# Mutating a minibinder against an Amycolatopsis YciI family protein

The target is a YciI family protein from Amycolatopsis.

Target sequence: MWYLTIQRWTGDRQKALSELVEDHLAWMAEQLRAGNVLLAGPSADMELGIVVFRAENQAEADELCRADPFVAAGYREFDLIAWDVHQLFGVNASRLPPRTGNSTGPGS

Starting binder sequence: SMKAIILRLLNRAQELANGLTGDFAKKARKLLKKAKKFFKKTNGKDSKKFKKILRDGVQDVKDALDPNDTTGIIIILTINFIIAVA

The predicted pose of the binder on its target:
């Protein structure tokens, strides 16, 4: 199943970036390497992080989002939407790598 | 400060790119050098133009990315994150 997450700052952004940005980027890089991410980027006003990713179920998707260092430390919050994606027009989503297994999700 | 964080991220991405070889690494180093030179020249005061430099160049770098190259993935994520916070 695909999941849409919308992430927003609720704490001190500069402090979070100073303390945790490399850990956050490592967390995200692991999901990309595992082939779990379909789409990622900020909103046009740069205030939100938006990611579409695959997970086995809602509990796995929630656990992944909570493992983001920004979220775990209380600097960001997220909304999570299970998204039944029916159509991808003009984009080659088949170029995503296969998932490397169900256990490459959130660690700490 | 946000300027210090952006410089730290630029320097980290440059360091990672300097440890790689091949076409991806060459493109990444060229883009990062250009962006870093501009950021320093303007003392971070022209965020719109700075972001445009990264946006305009990042696609060519991404097109050369090996999806199994974790270091390359981190470089691309770092560039995109700089765009998001600058």
């Amino acid at each position: 199943m695909w999941y849409l997450t919308i992430q927003r700052w609720t704490g001190d952004r500069q402090k979070a970036l100073s303390e945790l940005v490399e850990d956050h980027l490592a967390w995200m890089a692991e999901q990309l390497r595992a082939g779990n991410v379909l789409l990622a980027g900020p909103s046009a006003d740069m205030e939100l992080g938006i990611v579409v990713f695959r997970a086995e179920n809602q509990a796995e998707a929630d656990e992944l989002c909570r493992a983001d260092p920004f979220v775990a430390a209380g600097y960001r919050e997220f909304d999570l939407i299970a998204w039944d994606v029916h159509q991808l027009f003009g984009v080659n989503a088949s170029r995503l790598p296969p998932r490397t297994g169900n256990s490459t999700g959130p660690g700490s | 400060s946000m300027k210090a964080i952006i410089l730290r991220l630029l320097n980290r991405a440059q360091e990672l790119a300097n440890g790689l070889t091949g076409d991806f690494a060459k493109k990444a180093r060229k883009l990062l050098k250009k962006a870093k030179k501009f950021f320093k020249k303007t003392n971070g005061k022209d965020s719109k133009k700075f972001k445009k430099i990264l946006r305009d160049g990042v696609q060519d770098v991404k097109d050369a990315l090996d999806p199994n190259d974790t270091t390359g993935i981190i470089i691309i994520l770092t560039i995109n994150f700089i765009i998001a916070v600058a």

Every structure and every verdict on binding here comes from computation rather than experiment.

## S1Y

The binder mutation S1Y is predicted to diminish binding. S1, in the N-terminal loop, only grazes target Q14, whereas tyrosine packs against it. The added contact does not explain the loss, and the starting design is kept.

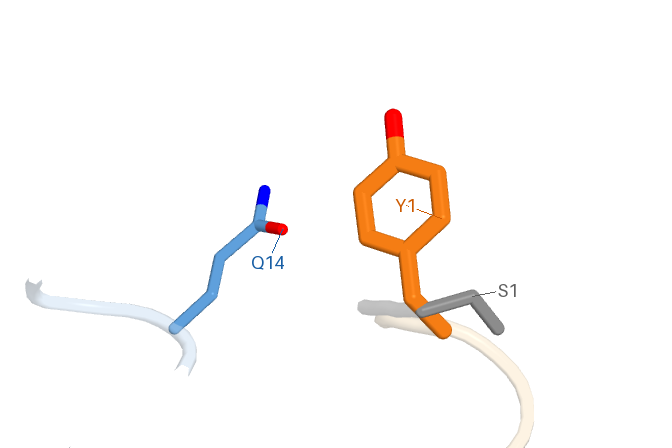
S1Y beside target Q14, with the old side chain in gray, the new one in orange and the target residue in blue. Here and below, any dashes link polar atoms that lie close in one sampled model; only those that persist from model to model count as bonds in the text.

## I74V and L77I

Together, I74V and L77I leave the score about level. Both lie on binder helix 4. The shorter valine nearly loses touch with target A29, while isoleucine at 77 keeps target M28 and A29 and trades L32 for L25. This nonpolar patch seems to tolerate the modest reshaping, but neither mutation is kept.

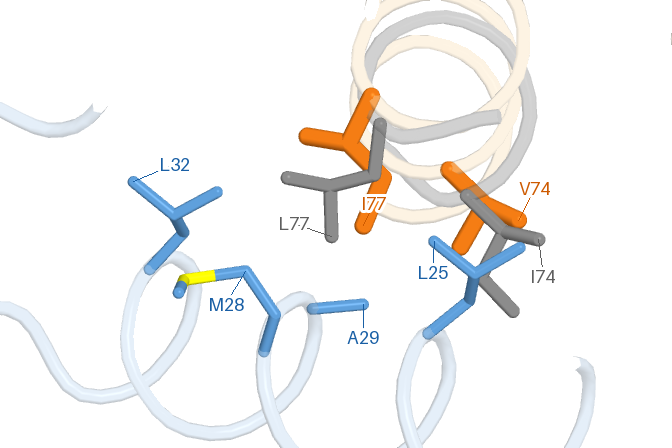
I74V and L77I with target L25, M28, A29 and L32.

## F81Y

The F81Y mutant performs much like the starting design in silico. On helix 4, F81 lies against target L17, V21, H24, L25 and F70. Tyrosine retains L17, V21 and L25, suggesting that an aromatic ring against these aliphatic side chains is what matters. F81 stays.

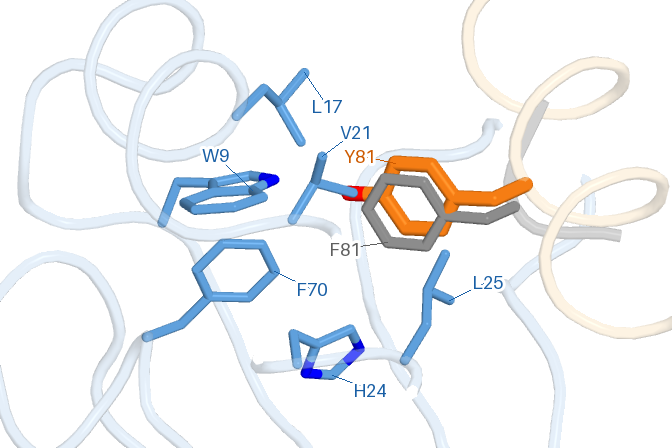
F81Y among target W9, L17, V21, H24, L25 and F70.

## I5M

I5M makes little difference to predicted binding and is not kept. From binder helix 1, isoleucine touches target Q14, L17 and S18, while methionine holds only L17. Helix 1 loses other packing too, but binder I74 gains target A26 and binder A84 gains target M46, which may compensate.

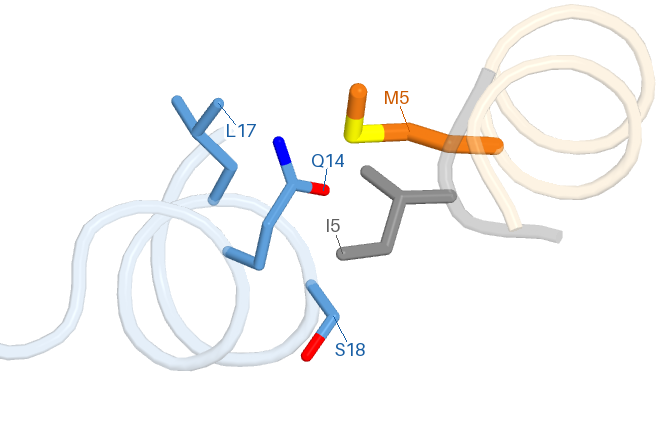
I5M with target Q14, L17 and S18.

## I5H

By the score, I5H is inferior. Histidine still packs against target L17 and S18 and hydrogen-bonds to the backbone of Q14. Nearby, binder R8 loses its hydrogen bond and packing with target S18, although binder R12 gains a salt bridge to target E22. Since methionine is tolerated, position 5 may prefer a nonpolar side chain, and I5 remains.

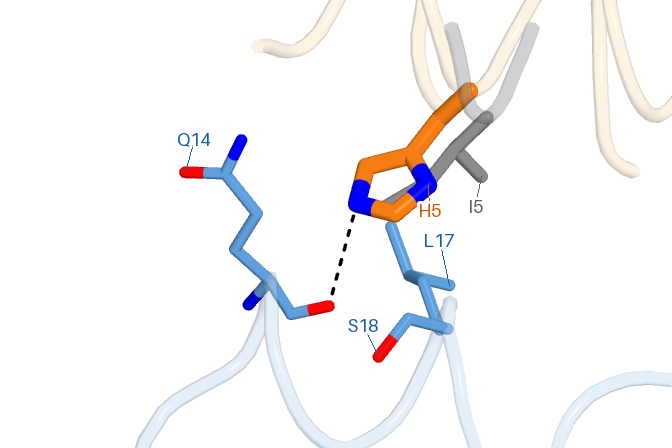
I5H with target Q14, L17 and S18.

## Q59E and N80R

The pair Q59E and N80R is predicted to boost binding. Neither position 59 on helix 3 nor position 80 on helix 4 makes steady contact with the target, before or after. The contacts therefore offer no explanation, and neither mutation can be credited alone. Both are carried forward in the best design so far.

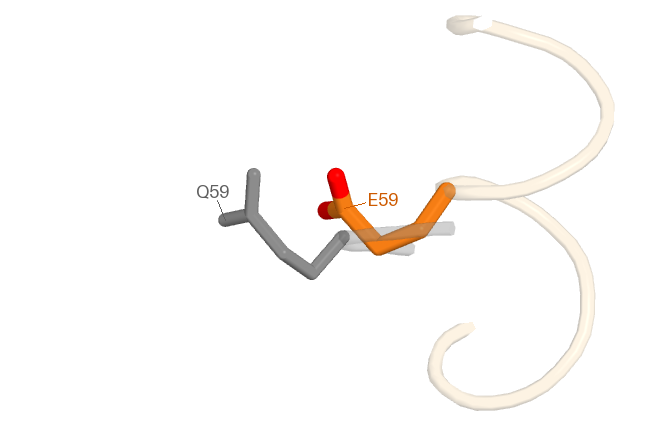
Q59E, with no target residue close enough to draw.

## L77Q

L77Q underperforms the best design so far in silico and is dropped. Leucine rests on target M28, A29 and L32. Glutamine loses A29, and the salt bridge from binder R8 to target E22 also disappears. A polar amide probably suits this patch poorly, because it must shed water without finding good hydrogen-bond partners.

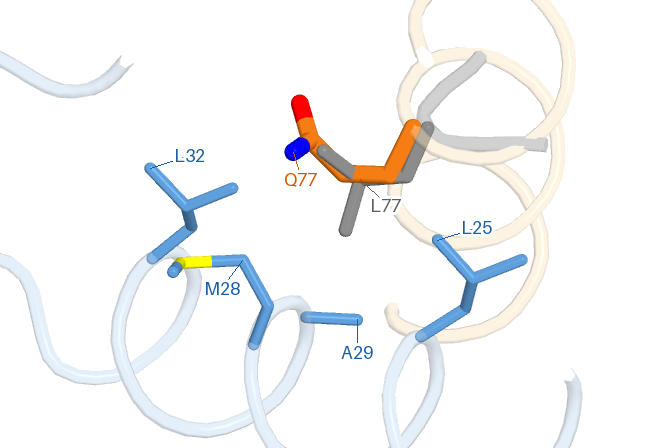
L77Q with target L25, M28, A29 and L32.

## F50L

F50L is superior by the score and joins the best design so far. Neither side chain at this helix 3 position steadily touches the target. Elsewhere, binder A84 gains target M46, while binder M2, L9 and T78 lose their packing against target L17, V21 and L25, respectively. The binder's helices may settle differently, but the contacts do not account for the gain.

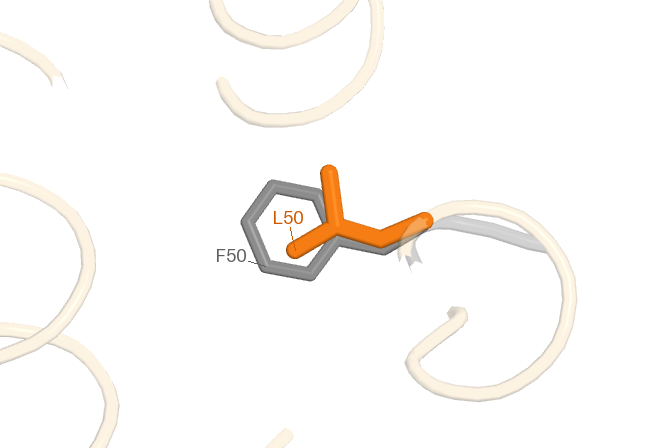
F50L, with no target residue near enough to show.

## F81R

F81R is predicted to diminish binding sharply. Phenylalanine covers target L17, V21 and L25, whereas the arginine mutant cannot be placed reliably on the target. Burying a charge against these hydrocarbon side chains is a likely cause, and the mutation is discarded.

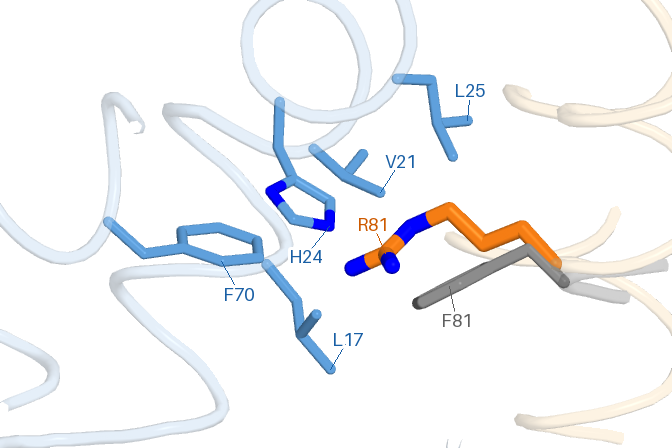
F81R laid onto the earlier design's pose, with target L17, V21, H24, L25 and F70.

## N68D and L77M

With N68D and L77M, the mutant is far inferior by the score. Binder loop residue 68 just brushes target R33 in either form. Methionine at 77 keeps target M28, A29 and L32 and adds L25, and binder L9 and T78 regain their packing. The contacts do not explain the loss. The new charge or methionine's flexibility could contribute, and neither mutation is kept.

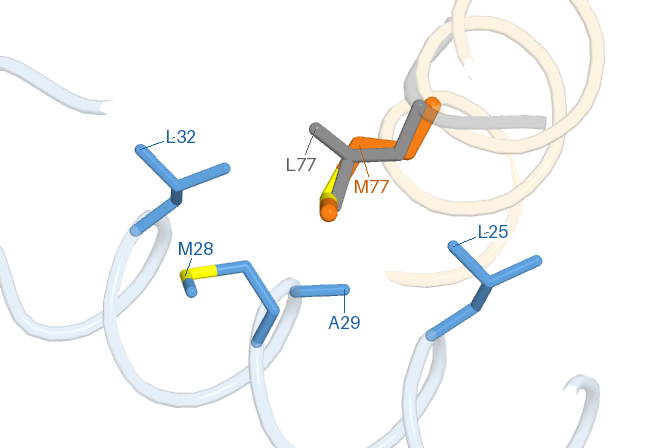
L77M with target L25, M28, A29 and L32.

## D63E

Predicted binding is essentially unchanged by D63E. On helix 3, D63 forms a salt bridge with target R95, while the longer glutamate has no lasting target contact. That bridge appears to contribute little, as is common for ion pairs exposed to water. D63 stays.

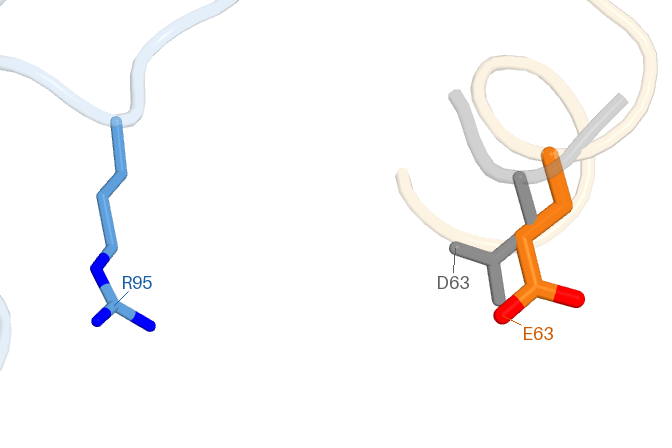
D63E with target R95.

## T78F

In silico, T78F underperforms by a wide margin and is set aside. Threonine on helix 4 hardly reaches target L25. Phenylalanine packs against target E22 and L25, and binder L9 regains target V21. Despite the added contact, the bulky ring may crowd the site or shield the charge of target E22 from water.

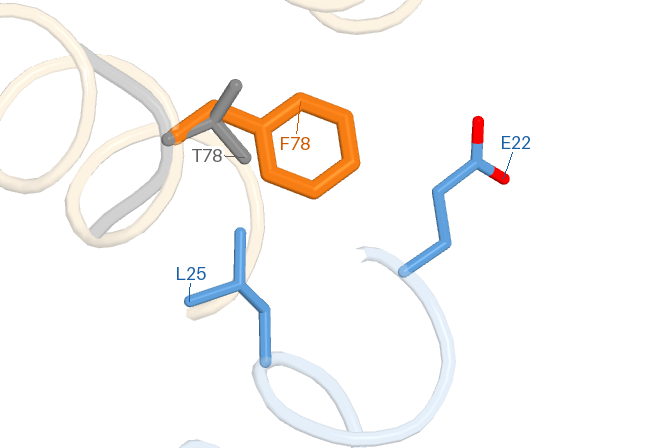
T78F with target E22 and L25.

## R8Q and L9F

Combining R8Q and L9F on helix 1 is predicted to diminish binding greatly. Binder R8 hydrogen-bonds to the backbone of target L17 and S18 and forms a salt bridge with E22, while binder L9 only skims target V21 and E22. The mutant has no dependable modelled placement and is dropped. Glutamine lacks arginine's charge and reach, and phenylalanine adds bulk, so either could be responsible.

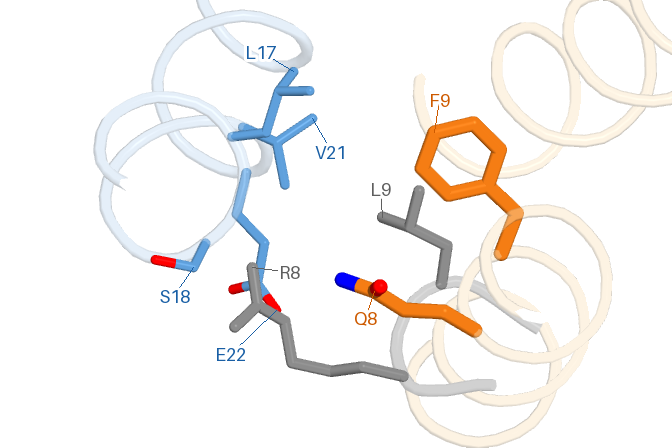
R8Q and L9F with target L17, S18, V21 and E22.

## L77R

The L77R mutant is far inferior by the score. Of leucine's target partners M28, A29 and L32, arginine keeps only L32. Binder A84 loses target M46, and renewed packing by binder M2, L9 and T78 does not rescue the design. As with glutamine, polarity seems unwelcome here, and a full charge more so. L77 remains.

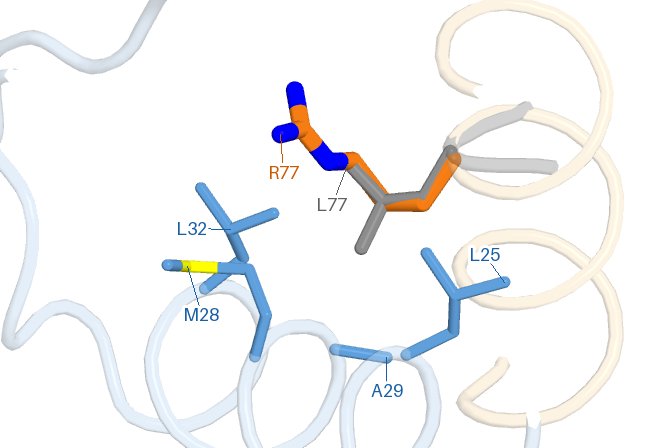
L77R with target L25, M28, A29 and L32.

## E59Q and F81G

The mutant carrying E59Q and F81G underperforms in silico and is not kept. Position 59 reverts to glutamine, still without steady target contact. Glycine at 81 gives up the ring's packing against target L17, V21 and L25, while contacts elsewhere shift as in L77R. The missing ring and glycine's poor helix propensity are plausible causes, though the reversion may also matter.

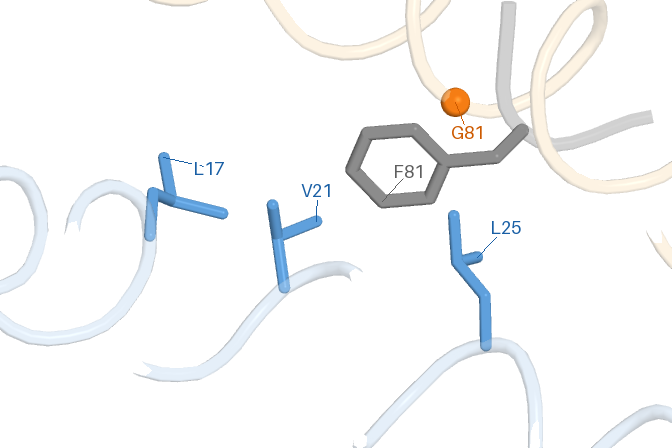
F81G with target L17, V21 and L25.

## I74Q

I74Q outperforms the best design so far in silico and is carried forward. Isoleucine lies against target A26 and A29, whereas glutamine lies against L25 and A26. Binder T70 now packs against target A29 and E30, and binder T78 regains target L25. Helix 4 may thus sit better along the target helix, with an unbranched side chain at 74 allowing a fit that isoleucine and valine do not.

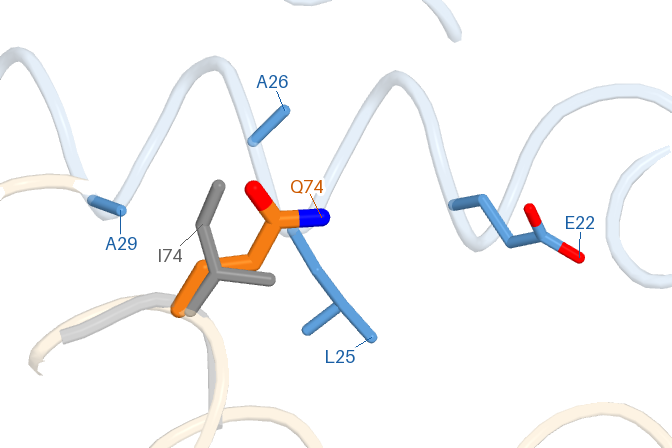
I74Q with target E22, L25, A26 and A29.

## P67N and T70I

P67N with T70I is predicted to diminish binding. Binder loop residue 67 makes only glancing contact with target R33 either way. On helix 4, isoleucine at 70 preserves packing against target A29 and E30 but lacks threonine's hydrogen bond to E30, and binder Q74 loses target L25. The lost hydroxyl may matter, as may a looser loop without proline. Both mutations are dropped.

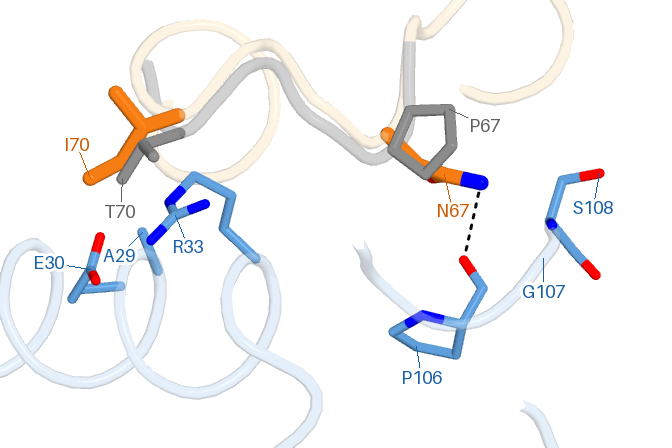
P67N and T70I with target residues including A29, E30 and R33.

## I73M

By the score, I73M is inferior, so I73 stays. This helix 4 isoleucine spans target A29, L32 and R33. Methionine loses R33, and binder Q74 again parts from target L25. A compact, branched side chain may hold this part of the helix in place better than a flexible one.

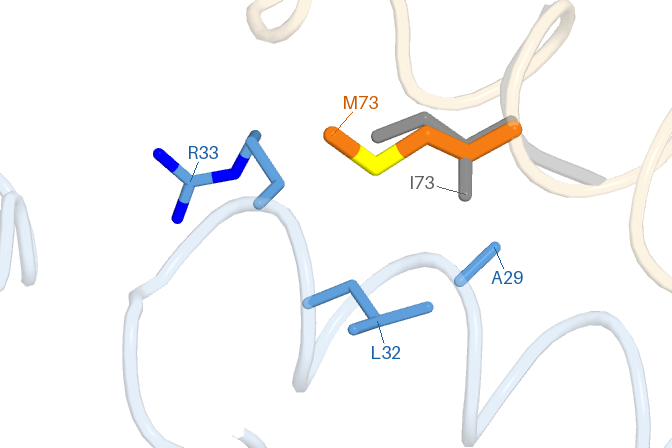
I73M with target A29, L32 and R33.

## R8M and F81L

R8M and F81L together underperform heavily in silico and are discarded. No trustworthy bound arrangement emerges. Methionine cannot reproduce arginine's hydrogen bonds to the backbone of target L17 and S18 or its salt bridge to E22, and leucine offers target L17, V21 and L25 less surface than phenylalanine. The share of each mutation in the loss is unknown.

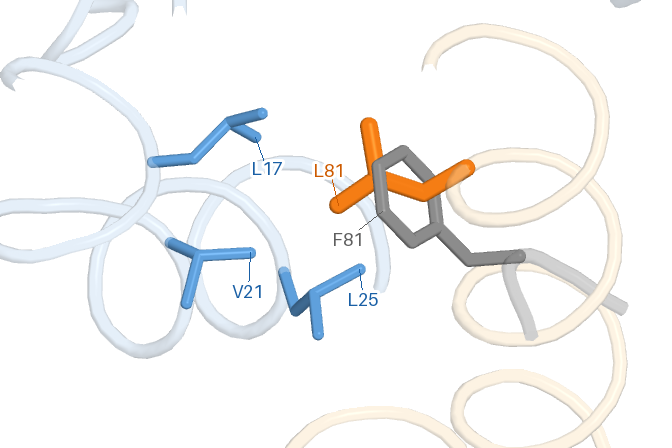
F81L with target L17, V21 and L25.

## The final design: F50L, Q59E, I74Q and N80R

The best design overall carries F50L, Q59E, I74Q and N80R. It is far superior to the starting design by the score, and its interface is predicted with confidence.

Final binder sequence: SMKAIILRLLNRAQELANGLTGDFAKKARKLLKKAKKFFKKTNGKDSKKLKKILRDGVEDVKDALDPNDTTGIQIILTIRFIIAVA

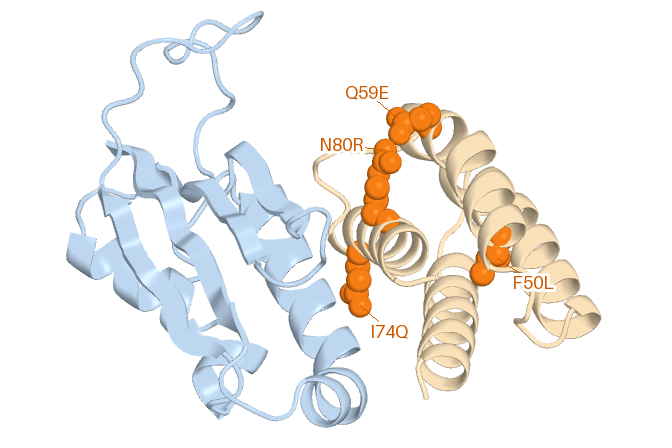
The final complex, with the target in pale blue, the binder in pale orange and side chains that differ from the start as orange spheres.

## What this target wants from a binder

The predictions favor a largely nonpolar face on binder helix 4. Position 81 suits an aromatic ring, phenylalanine or tyrosine, against target L17, V21 and L25. Position 77 suits leucine against target M28, A29 and L32, with isoleucine tolerated alongside I74V. Isoleucine is favored over methionine at 73, glutamine over isoleucine at 74, and the small threonine over phenylalanine at 78.

Polar contacts flank this face. Binder R8 engages the backbone of target L17 and S18, binder R8 and R12 pair with target E22, and binder T70 hydrogen-bonds to target E30. The predictions favor keeping R8 and T70, although each was changed only together with another residue. They also favor a nonpolar residue at binder position 5, against target L17, and they favor binder L50 and the E59/R80 pair for reasons the contacts leave open.

The changes to avoid, according to these predictions, are polar or charged residues at binder position 77, arginine or probably loss of the ring at 81, and a bulky ring at 78. Extra contact alone is a poor guide, since several mutants touch more of the target yet are predicted to bind less well.